The target was an NlpE N-terminal domain-containing protein from Bacteroidota, and the sequence used may cover only one domain of it. The site spanned several of its strands and the loops beside them.

Target sequence: MKSFSKIQFFIMAIAAILFNACNNGNQPSLDGTYINHAEGEFSIADDTLEVEHVQQRHYLIHRKTGFRIKNEAGKPGKLQQESEEWKAEYDIGSMSMTENKKARVISFDPDKGVLMLENSKYQRIN

Starting design, a 74-residue minibinder: QSPLGFDLDEIAKKIEEHGFSAKNARRIAEKVGKAETFQAALDVLENAKMSEKAFDELEKLLKKQVEAYGGLNQ

Predicted complex (target, then binder):
């Protein structure tokens, strides 16, 4: 029974190494966290898209939006948050994804670490 | 009157239901009412930075109003 303990420790160490390798640089060129900050006349919004490769051309996009609605004097109110998850399919010829909820197109410029969604520019931070 | 036949009172009421002040909801609705295309109206709503739920509900309302207006103008 002591030998199982050594084997389990070895397996856990291998798993930790694999997780670190996945987290530290073997990400596909599109994977990452992309952010947009916008202030308008009626509200302020911070939007985060976490792009994650799953397999082949299939991606998951985790969206988290924080926004504050301005009052009549232009003062921002409390922070409100929303989150959702999109499935997306990447087309290498156009360097874009189409997400499954509204068929929105997400265009990428990998050299600049930028994505575009509905004319909003998101900058990669990692 | 709105080029696409939008009912601004109804639109402003819906915007206010999602947490905008009555004054700001009317201002947003007035900007929507000036839109000459449906996409321009959606761009007004997007620029107001409302929740996805609010945007979805307003988009449905705008589609309903445009379809009703277009049917009357046929």
């Amino acid at each position: 029974m002591k030998s199982f303990s050594k084997i389990q420790f070895f397996i856990m160490a291998i798993a930790a190494i694999l997780f670190n390798a996945c987290n530290n640089g073997n990400q596909p060129s599109l994977d990452g966290t992309y952010i947009n900050h916008a202030e308008g006349e009626f509200s302020i919004a911070d939007d985060t898209l976490e792009v994650e490769h799953v397999q082949q051309r299939h991606y998951l996009i985790h969206r988290k939006t924080g926004f504050r609605i301005k009052n009549e004097a232009g003062k921002p109110g409390k922070l409100q948050q929303e989150s959702e998850e999109w499935k997306a399919e990447y087309d290498i010829g156009s360097m874009s994804m189409t997400e499954n909820k509204k068929a929105r197109v997400i265009s990428f410029d990998p050299d600049k670490g930028v994505l575009m969604l509905e004319n909003s520019k998101y900058q990669r931070i990692n | 009157q709105s080029p696409l036949g939008f009912d601004l009172d109804e639109i402003a009421k819906k915007i206010e239901e999602h947490g905008f002040s009555a004054k700001n909801a009317r201002r947003i609705a007035e900007k929507v009412g000036k839109a000459e295309t449906f996409q321009a109206a959606l761009d007004v709503l997007e620029n107001a930075k409302m929740s996805e739920k609010a945007f979805d509900e307003l988009e449905k309302l705008l589609k309903k109003q445009v379809e009703a207006y277009g049917g009357l103008n046929q």

Every structure here was predicted, and every statement about binding was inferred from those structures rather than measured.

At the start, binder F20, N24, R27, I28 and K31 gathered around target F42. Binder A48 and K49 made backbone hydrogen bonds to target S43, while acidic residues on binder helix 4 faced target R63, K102 and R104. Each round mutated the best design so far, called the parent, and was compared with it.

## Round 1: position 52

The mutation was E to P at position 52, at the start of helix 4. The glutamate had formed salt bridges with target R63, K102 and R104 and a backbone hydrogen bond to E82, but lay near the like-charged E84.

Predicted binding was stronger, and the variant became the parent. P52 rested against target R63 and T65. Binder S51 and the K53 backbone gained hydrogen bonds to target E82, and binder E59 paired with target K102. Proline restricts the backbone, which may have positioned its neighbours for these contacts.

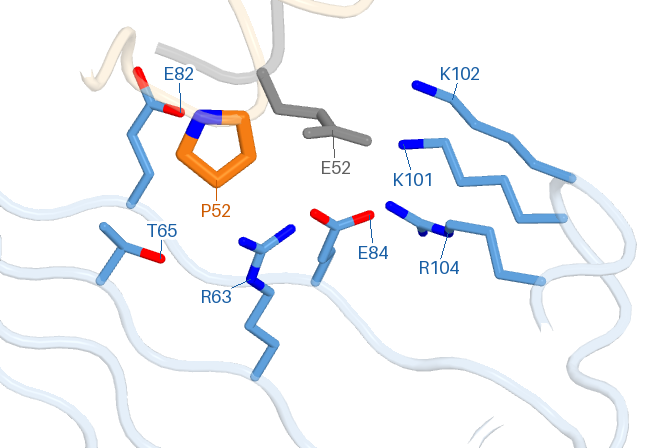
E to P at position 52, with the old side chain gray, the new one orange, and target residues including R63, T65 and E82 blue. Dashes in these pictures mark polar contacts in a single prediction; the description keeps to bonds found in a majority of the models.

## Round 2: positions 19, 21 and 53

This round combined G to F at position 19, S to R at position 21 and K to Y at position 53. Loop residues G19 and S21 had grazed target I69 and leaned on E72, respectively, while the K53 backbone bonded to target E82.

Predicted affinity decreased sharply, and the variant could not be placed reliably on the target. Larger side chains may have crowded the loop, but no single mutation could be blamed.

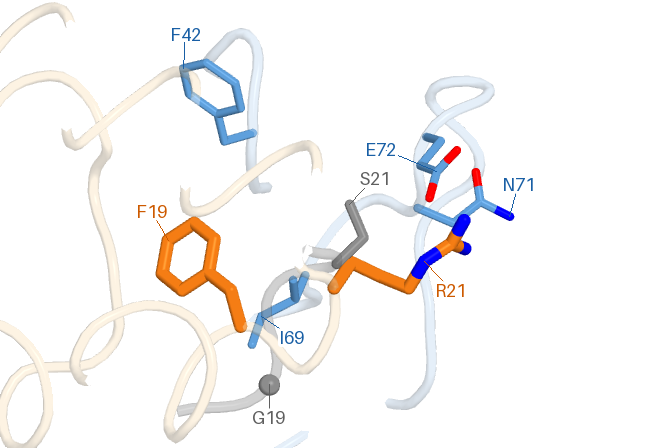
S to R at position 21 and G to F at position 19, overlaid on the parent's pose near target F42, I69 and E72.

## Round 3: position 20

F to V at position 20 replaced a loop residue whose ring lay against target F42 and I69. The variant was predicted to bind far worse. Valine only brushed I69 and no longer reached F42, suggesting that this hydrophobic patch needed a larger side chain.

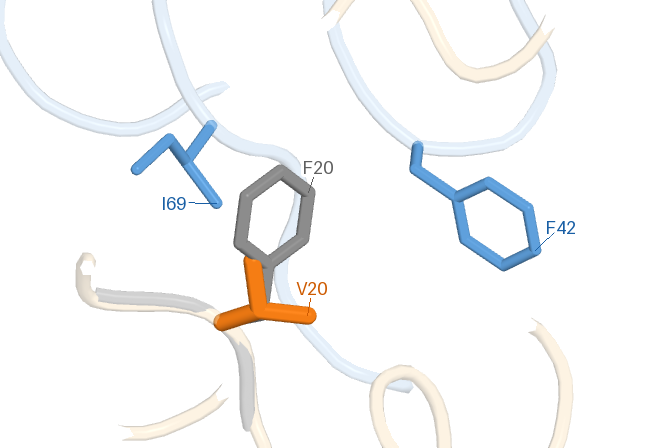
F to V at position 20, beside target F42 and I69.

## Round 4: positions 31, 52 and 55

The mutations were K to R at position 31, P to E at position 52 and F to Y at position 55. K31, on helix 2, had paired with target E41, P52 had contacted target R63 and T65, and F55 had skimmed target K102.

The modelled interaction got weaker. R31 kept the salt bridge and touched target F42, and Y55 stayed marginal. E52 regained salt bridges with target K102 and R104 but again sat near E84. Binder S51 lost its bond to target E82, and binder K49 left target A38. Given round 1, losing the proline was the likeliest cause.

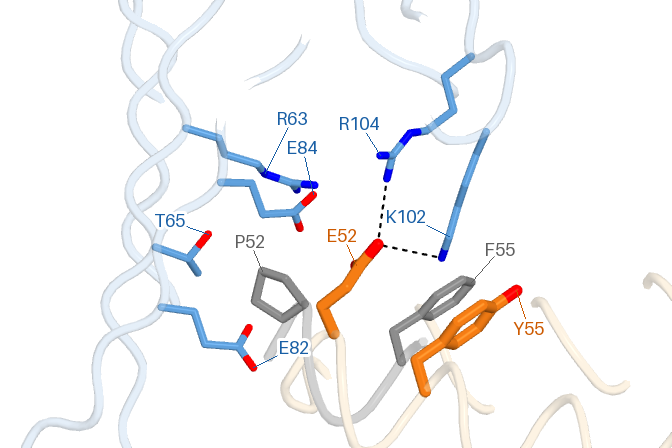
P to E at position 52 and F to Y at position 55, near target R63, E84, K102 and R104.

## Round 5: positions 18, 46 and 71

H to L at position 18 came with E to S at position 46 and G to E at position 71. H18, on helix 1, had just reached target I69, and E46, on helix 3, had sat near the like-charged target E118. G71 had no lasting contact.

Predicted binding was reduced. L18 still grazed target I69, and neither S46 nor E71 engaged the target. The contacts did not explain the decline.

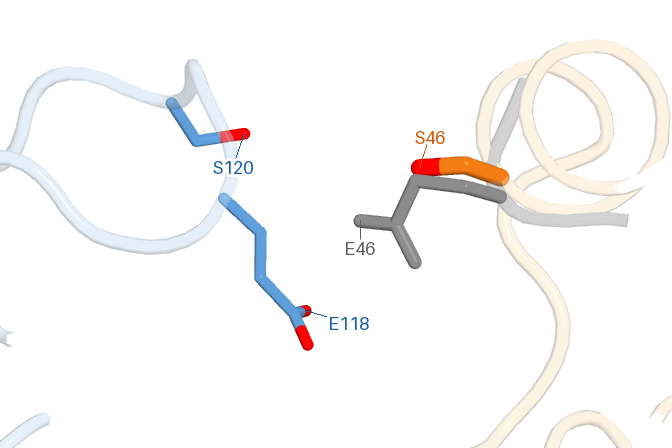
E to S at position 46, with target E118 and S120.

## Round 6: positions 18, 28 and 51

This variant carried H to M at position 18, I to E at position 28 and S to K at position 51. H18 had brushed target I69, I28 had pressed on target F42, and S51 had touched target F67 while bonding to E82.

Predicted binding was much weaker, and no dependable bound arrangement emerged. A charge beside the aromatic F42, or a long lysine in the serine's place, could each have been responsible.

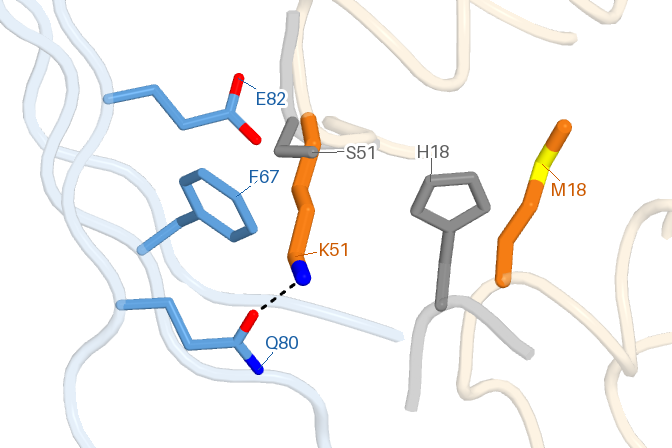
S to K at position 51 and H to M at position 18, with target F67, Q80 and E82.

## Round 7: position 27

R to K at position 27 altered a helix 2 residue that paired with target E41 and lay against F42. Predicted binding was essentially unchanged, and the parent was kept. Lysine held the F42 contact without the salt bridge, so that bridge probably contributed little.

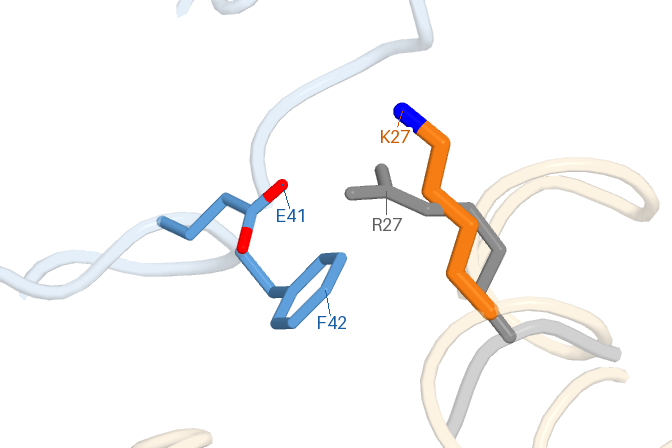
R to K at position 27, beside target E41 and F42.

## Round 8: position 62

L to V at position 62 shortened a helix 4 residue with no persistent target contact. Predicted affinity stayed about level, and the mutation was not retained. Valine also remained off the interface, which likely explained the tolerance.

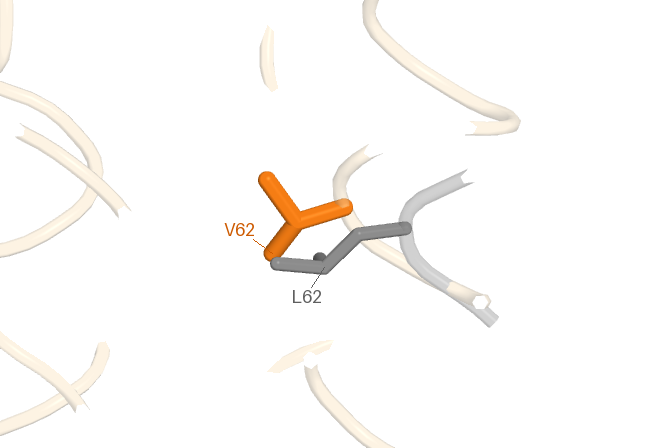
L to V at position 62, with no target residue near enough to draw.

## Round 9: position 21

The mutation was S to N at position 21, where serine had rested on target E72. This design was predicted to bind worse. Asparagine still touched E72, but binder N24 lost its hydrogen bond to the backbone of target N71. The larger residue may have nudged the facing loops out of alignment.

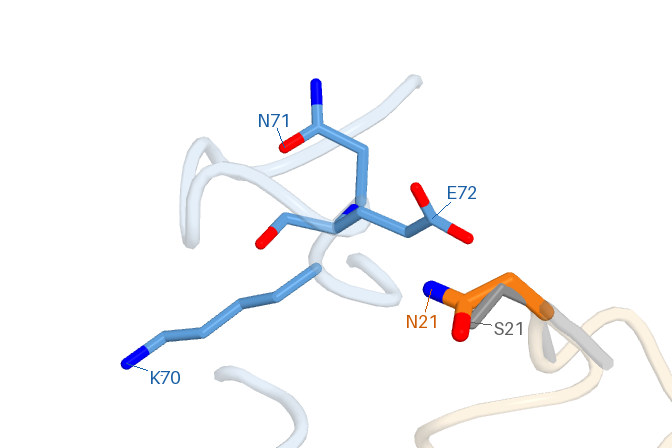
S to N at position 21, near target K70, N71 and E72.

## Round 10: positions 6, 46 and 60

F to V at position 6 was joined by E to R at position 46 and K to E at position 60. F6 and K60 had made no sustained target contact, while E46 had faced the negative charge of target E118.

Predicted affinity increased, and all three mutations passed into the new parent. R46 lay against target E118 and formed a salt bridge with it, whereas V6 and E60 stayed off the interface. Turning repulsion into attraction was the most plausible reason, although the arginine was not tested alone.

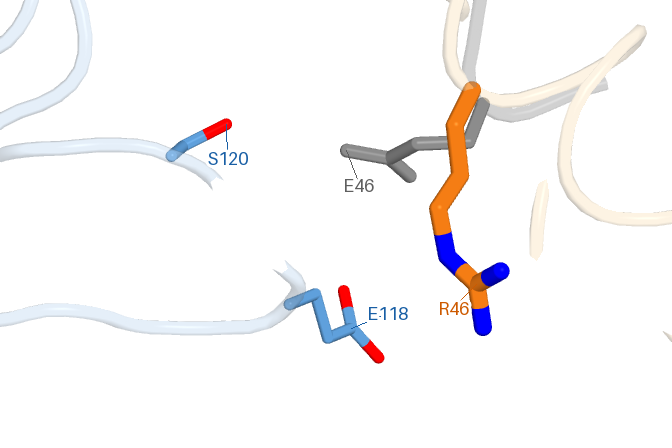
E to R at position 46, with target E118 and S120.

## Round 11: position 59

E to K at position 59 reversed the charge of a helix 4 residue paired with target K102. Predicted binding was weaker. K59 found no steady partner, and the salt bridges from binder D56 to target K102 and binder R46 to target E118 disappeared, though binder K49 gained packing against target S43. A positive charge near K102 probably unsettled the fit.

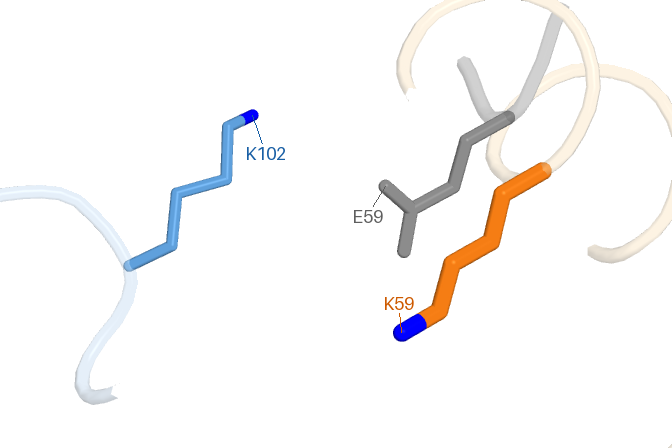
E to K at position 59, near target K102.

## Round 12: position 27

R to K at position 27 was tried again, now in the parent carrying R46. As before, R27 had contacted target E41 and F42. The modelled interaction was about as strong, and the parent stayed. K27 kept only the F42 contact, and binder K31 slipped off that ring, so neither lost contact appeared essential.

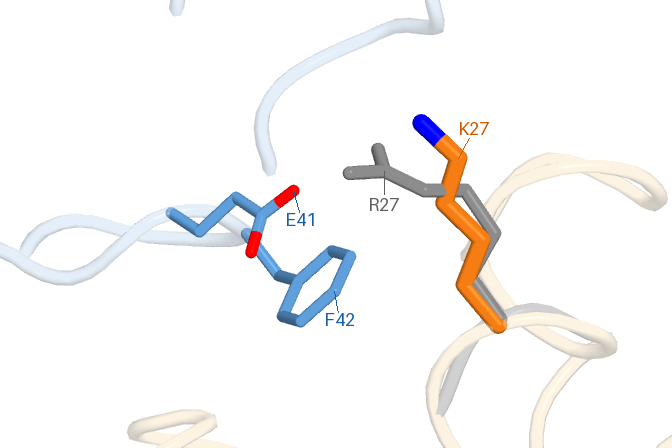
R to K at position 27, with target E41 and F42.

## Round 13: position 24

N to K at position 24 changed a helix 2 residue that touched target F42 and hydrogen-bonded to the backbone of K70 and N71. Predicted binding was greatly reduced, leaving the binder's placement uncertain. Asparagine's short amide can both donate and accept hydrogen bonds, and a long, charged lysine probably could not reproduce its fit against the target loop.

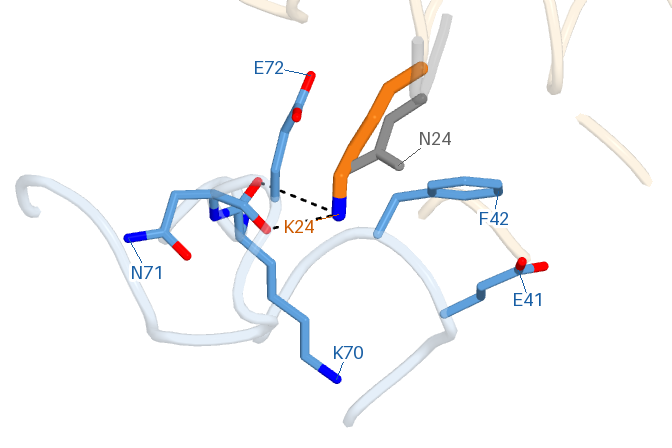
N to K at position 24, near target F42, K70 and N71.

## Round 14: positions 18, 56 and 59

The round brought together H to Y at position 18, D to Q at position 56 and E to Q at position 59. H18 had lightly touched target I69, and both acids had formed salt bridges with target K102.

The modelled interaction got much weaker. Y18 remained peripheral, Q56 only skimmed K102, and Q59 made no regular contact. Losing the negative charges around that lysine was the likely cause, though the mutations were not separated.

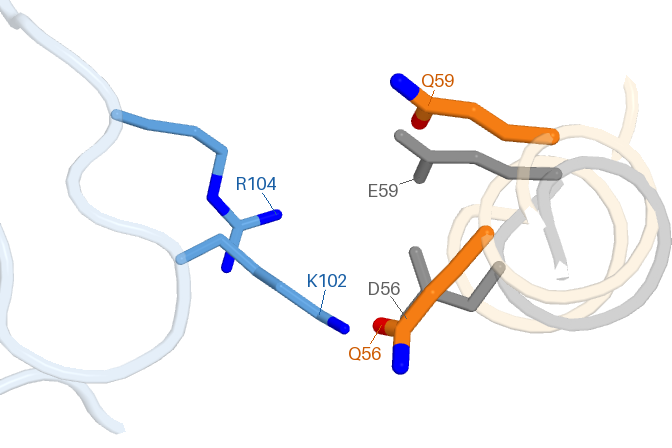
D to Q at position 56 and E to Q at position 59, with target K102 and R104.

## Round 15: position 52

P to A at position 52 replaced the ring that sat against target R63 and T65. Predicted affinity decreased. A52 made its own backbone hydrogen bond to target E82, but binder S51 and K53 lost theirs, and binder K49 shifted from target A38 to A45. This suggested that proline's shape mattered beyond simply removing the original glutamate.

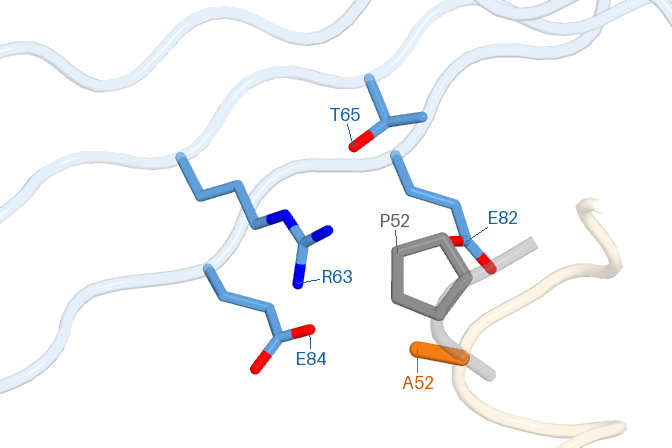
P to A at position 52, beside target R63, T65, E82 and E84.

## Round 16: positions 20, 28 and 56

The mutations were F to I at position 20, I to F at position 28 and D to Y at position 56. F20 had contacted target F42 and I69, I28 had also met F42, and D56 had paired with target K102.

The variant was predicted to bind much worse. Y56 hydrogen-bonded to target R63, E84 and R104, while F28 and the binder's A48 backbone engaged target E41 and F42. However, I20 missed target I69, the salt bridge at position 56 was gone, and binder N24 lost its hold on target F42, K70 and N71. The new contacts apparently could not make up for those displaced.

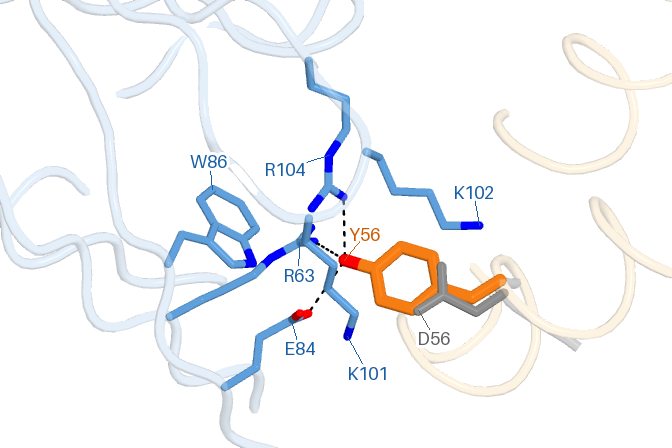
D to Y at position 56, among target residues including R63, E84, K102 and R104.

## Round 17: position 49

K to L at position 49 changed a loop residue that lay against target A38 and made a backbone hydrogen bond to S43. Predicted binding was improved, and the mutation was kept. Leucine itself hardly met S43, but neighbouring binder M50 now settled against target A38, E39 and S43. The benefit was probably indirect, through a rearranged loop.

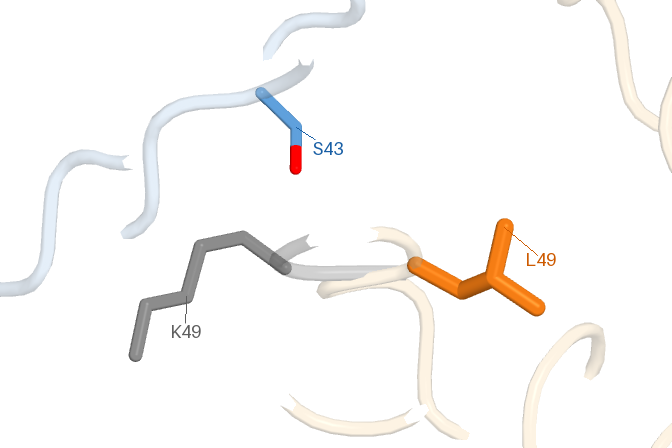
K to L at position 49, with the parent overlaid on the new pose beside target S43.

## The resulting design

The best design came from round 17 and was predicted to bind far better than the start. It carried V6, R46, L49, P52 and E60.

Final sequence: QSPLGVDLDEIAKKIEEHGFSAKNARRIAEKVGKAETFQAALDVLRNALMSPKAFDELEELLKKQVEAYGGLNQ

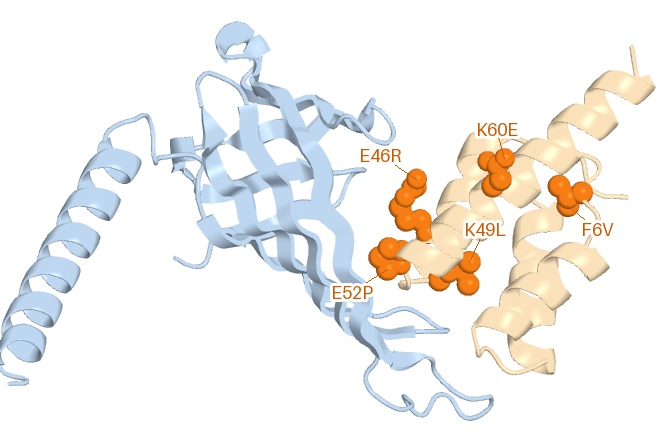
The final complex, with the target pale blue, the binder pale orange and side chains that differ from the start as orange spheres.

The predictions favored a binder that enclosed target F42, with a large aromatic residue at position 20, asparagine at 24 to bond to the target backbone, and a small serine at 21. Isoleucine at 28 belonged to this cluster, although it was only ever mutated in combination. Position 27 accepted either arginine or lysine.

Along the target's strands, the models preferred proline at binder position 52, with S51 and K53 bonding to target E82, and leucine at 49, with M50 lying against the target. They also favored complementary charges: acids at 56 and 59 for target K102, and probably arginine at 46 for target E118.

The changes to avoid, by these predictions, were shrinking binder F20, enlarging S21, putting lysine at 24, replacing P52, and neutralizing or reversing the charges facing target K102.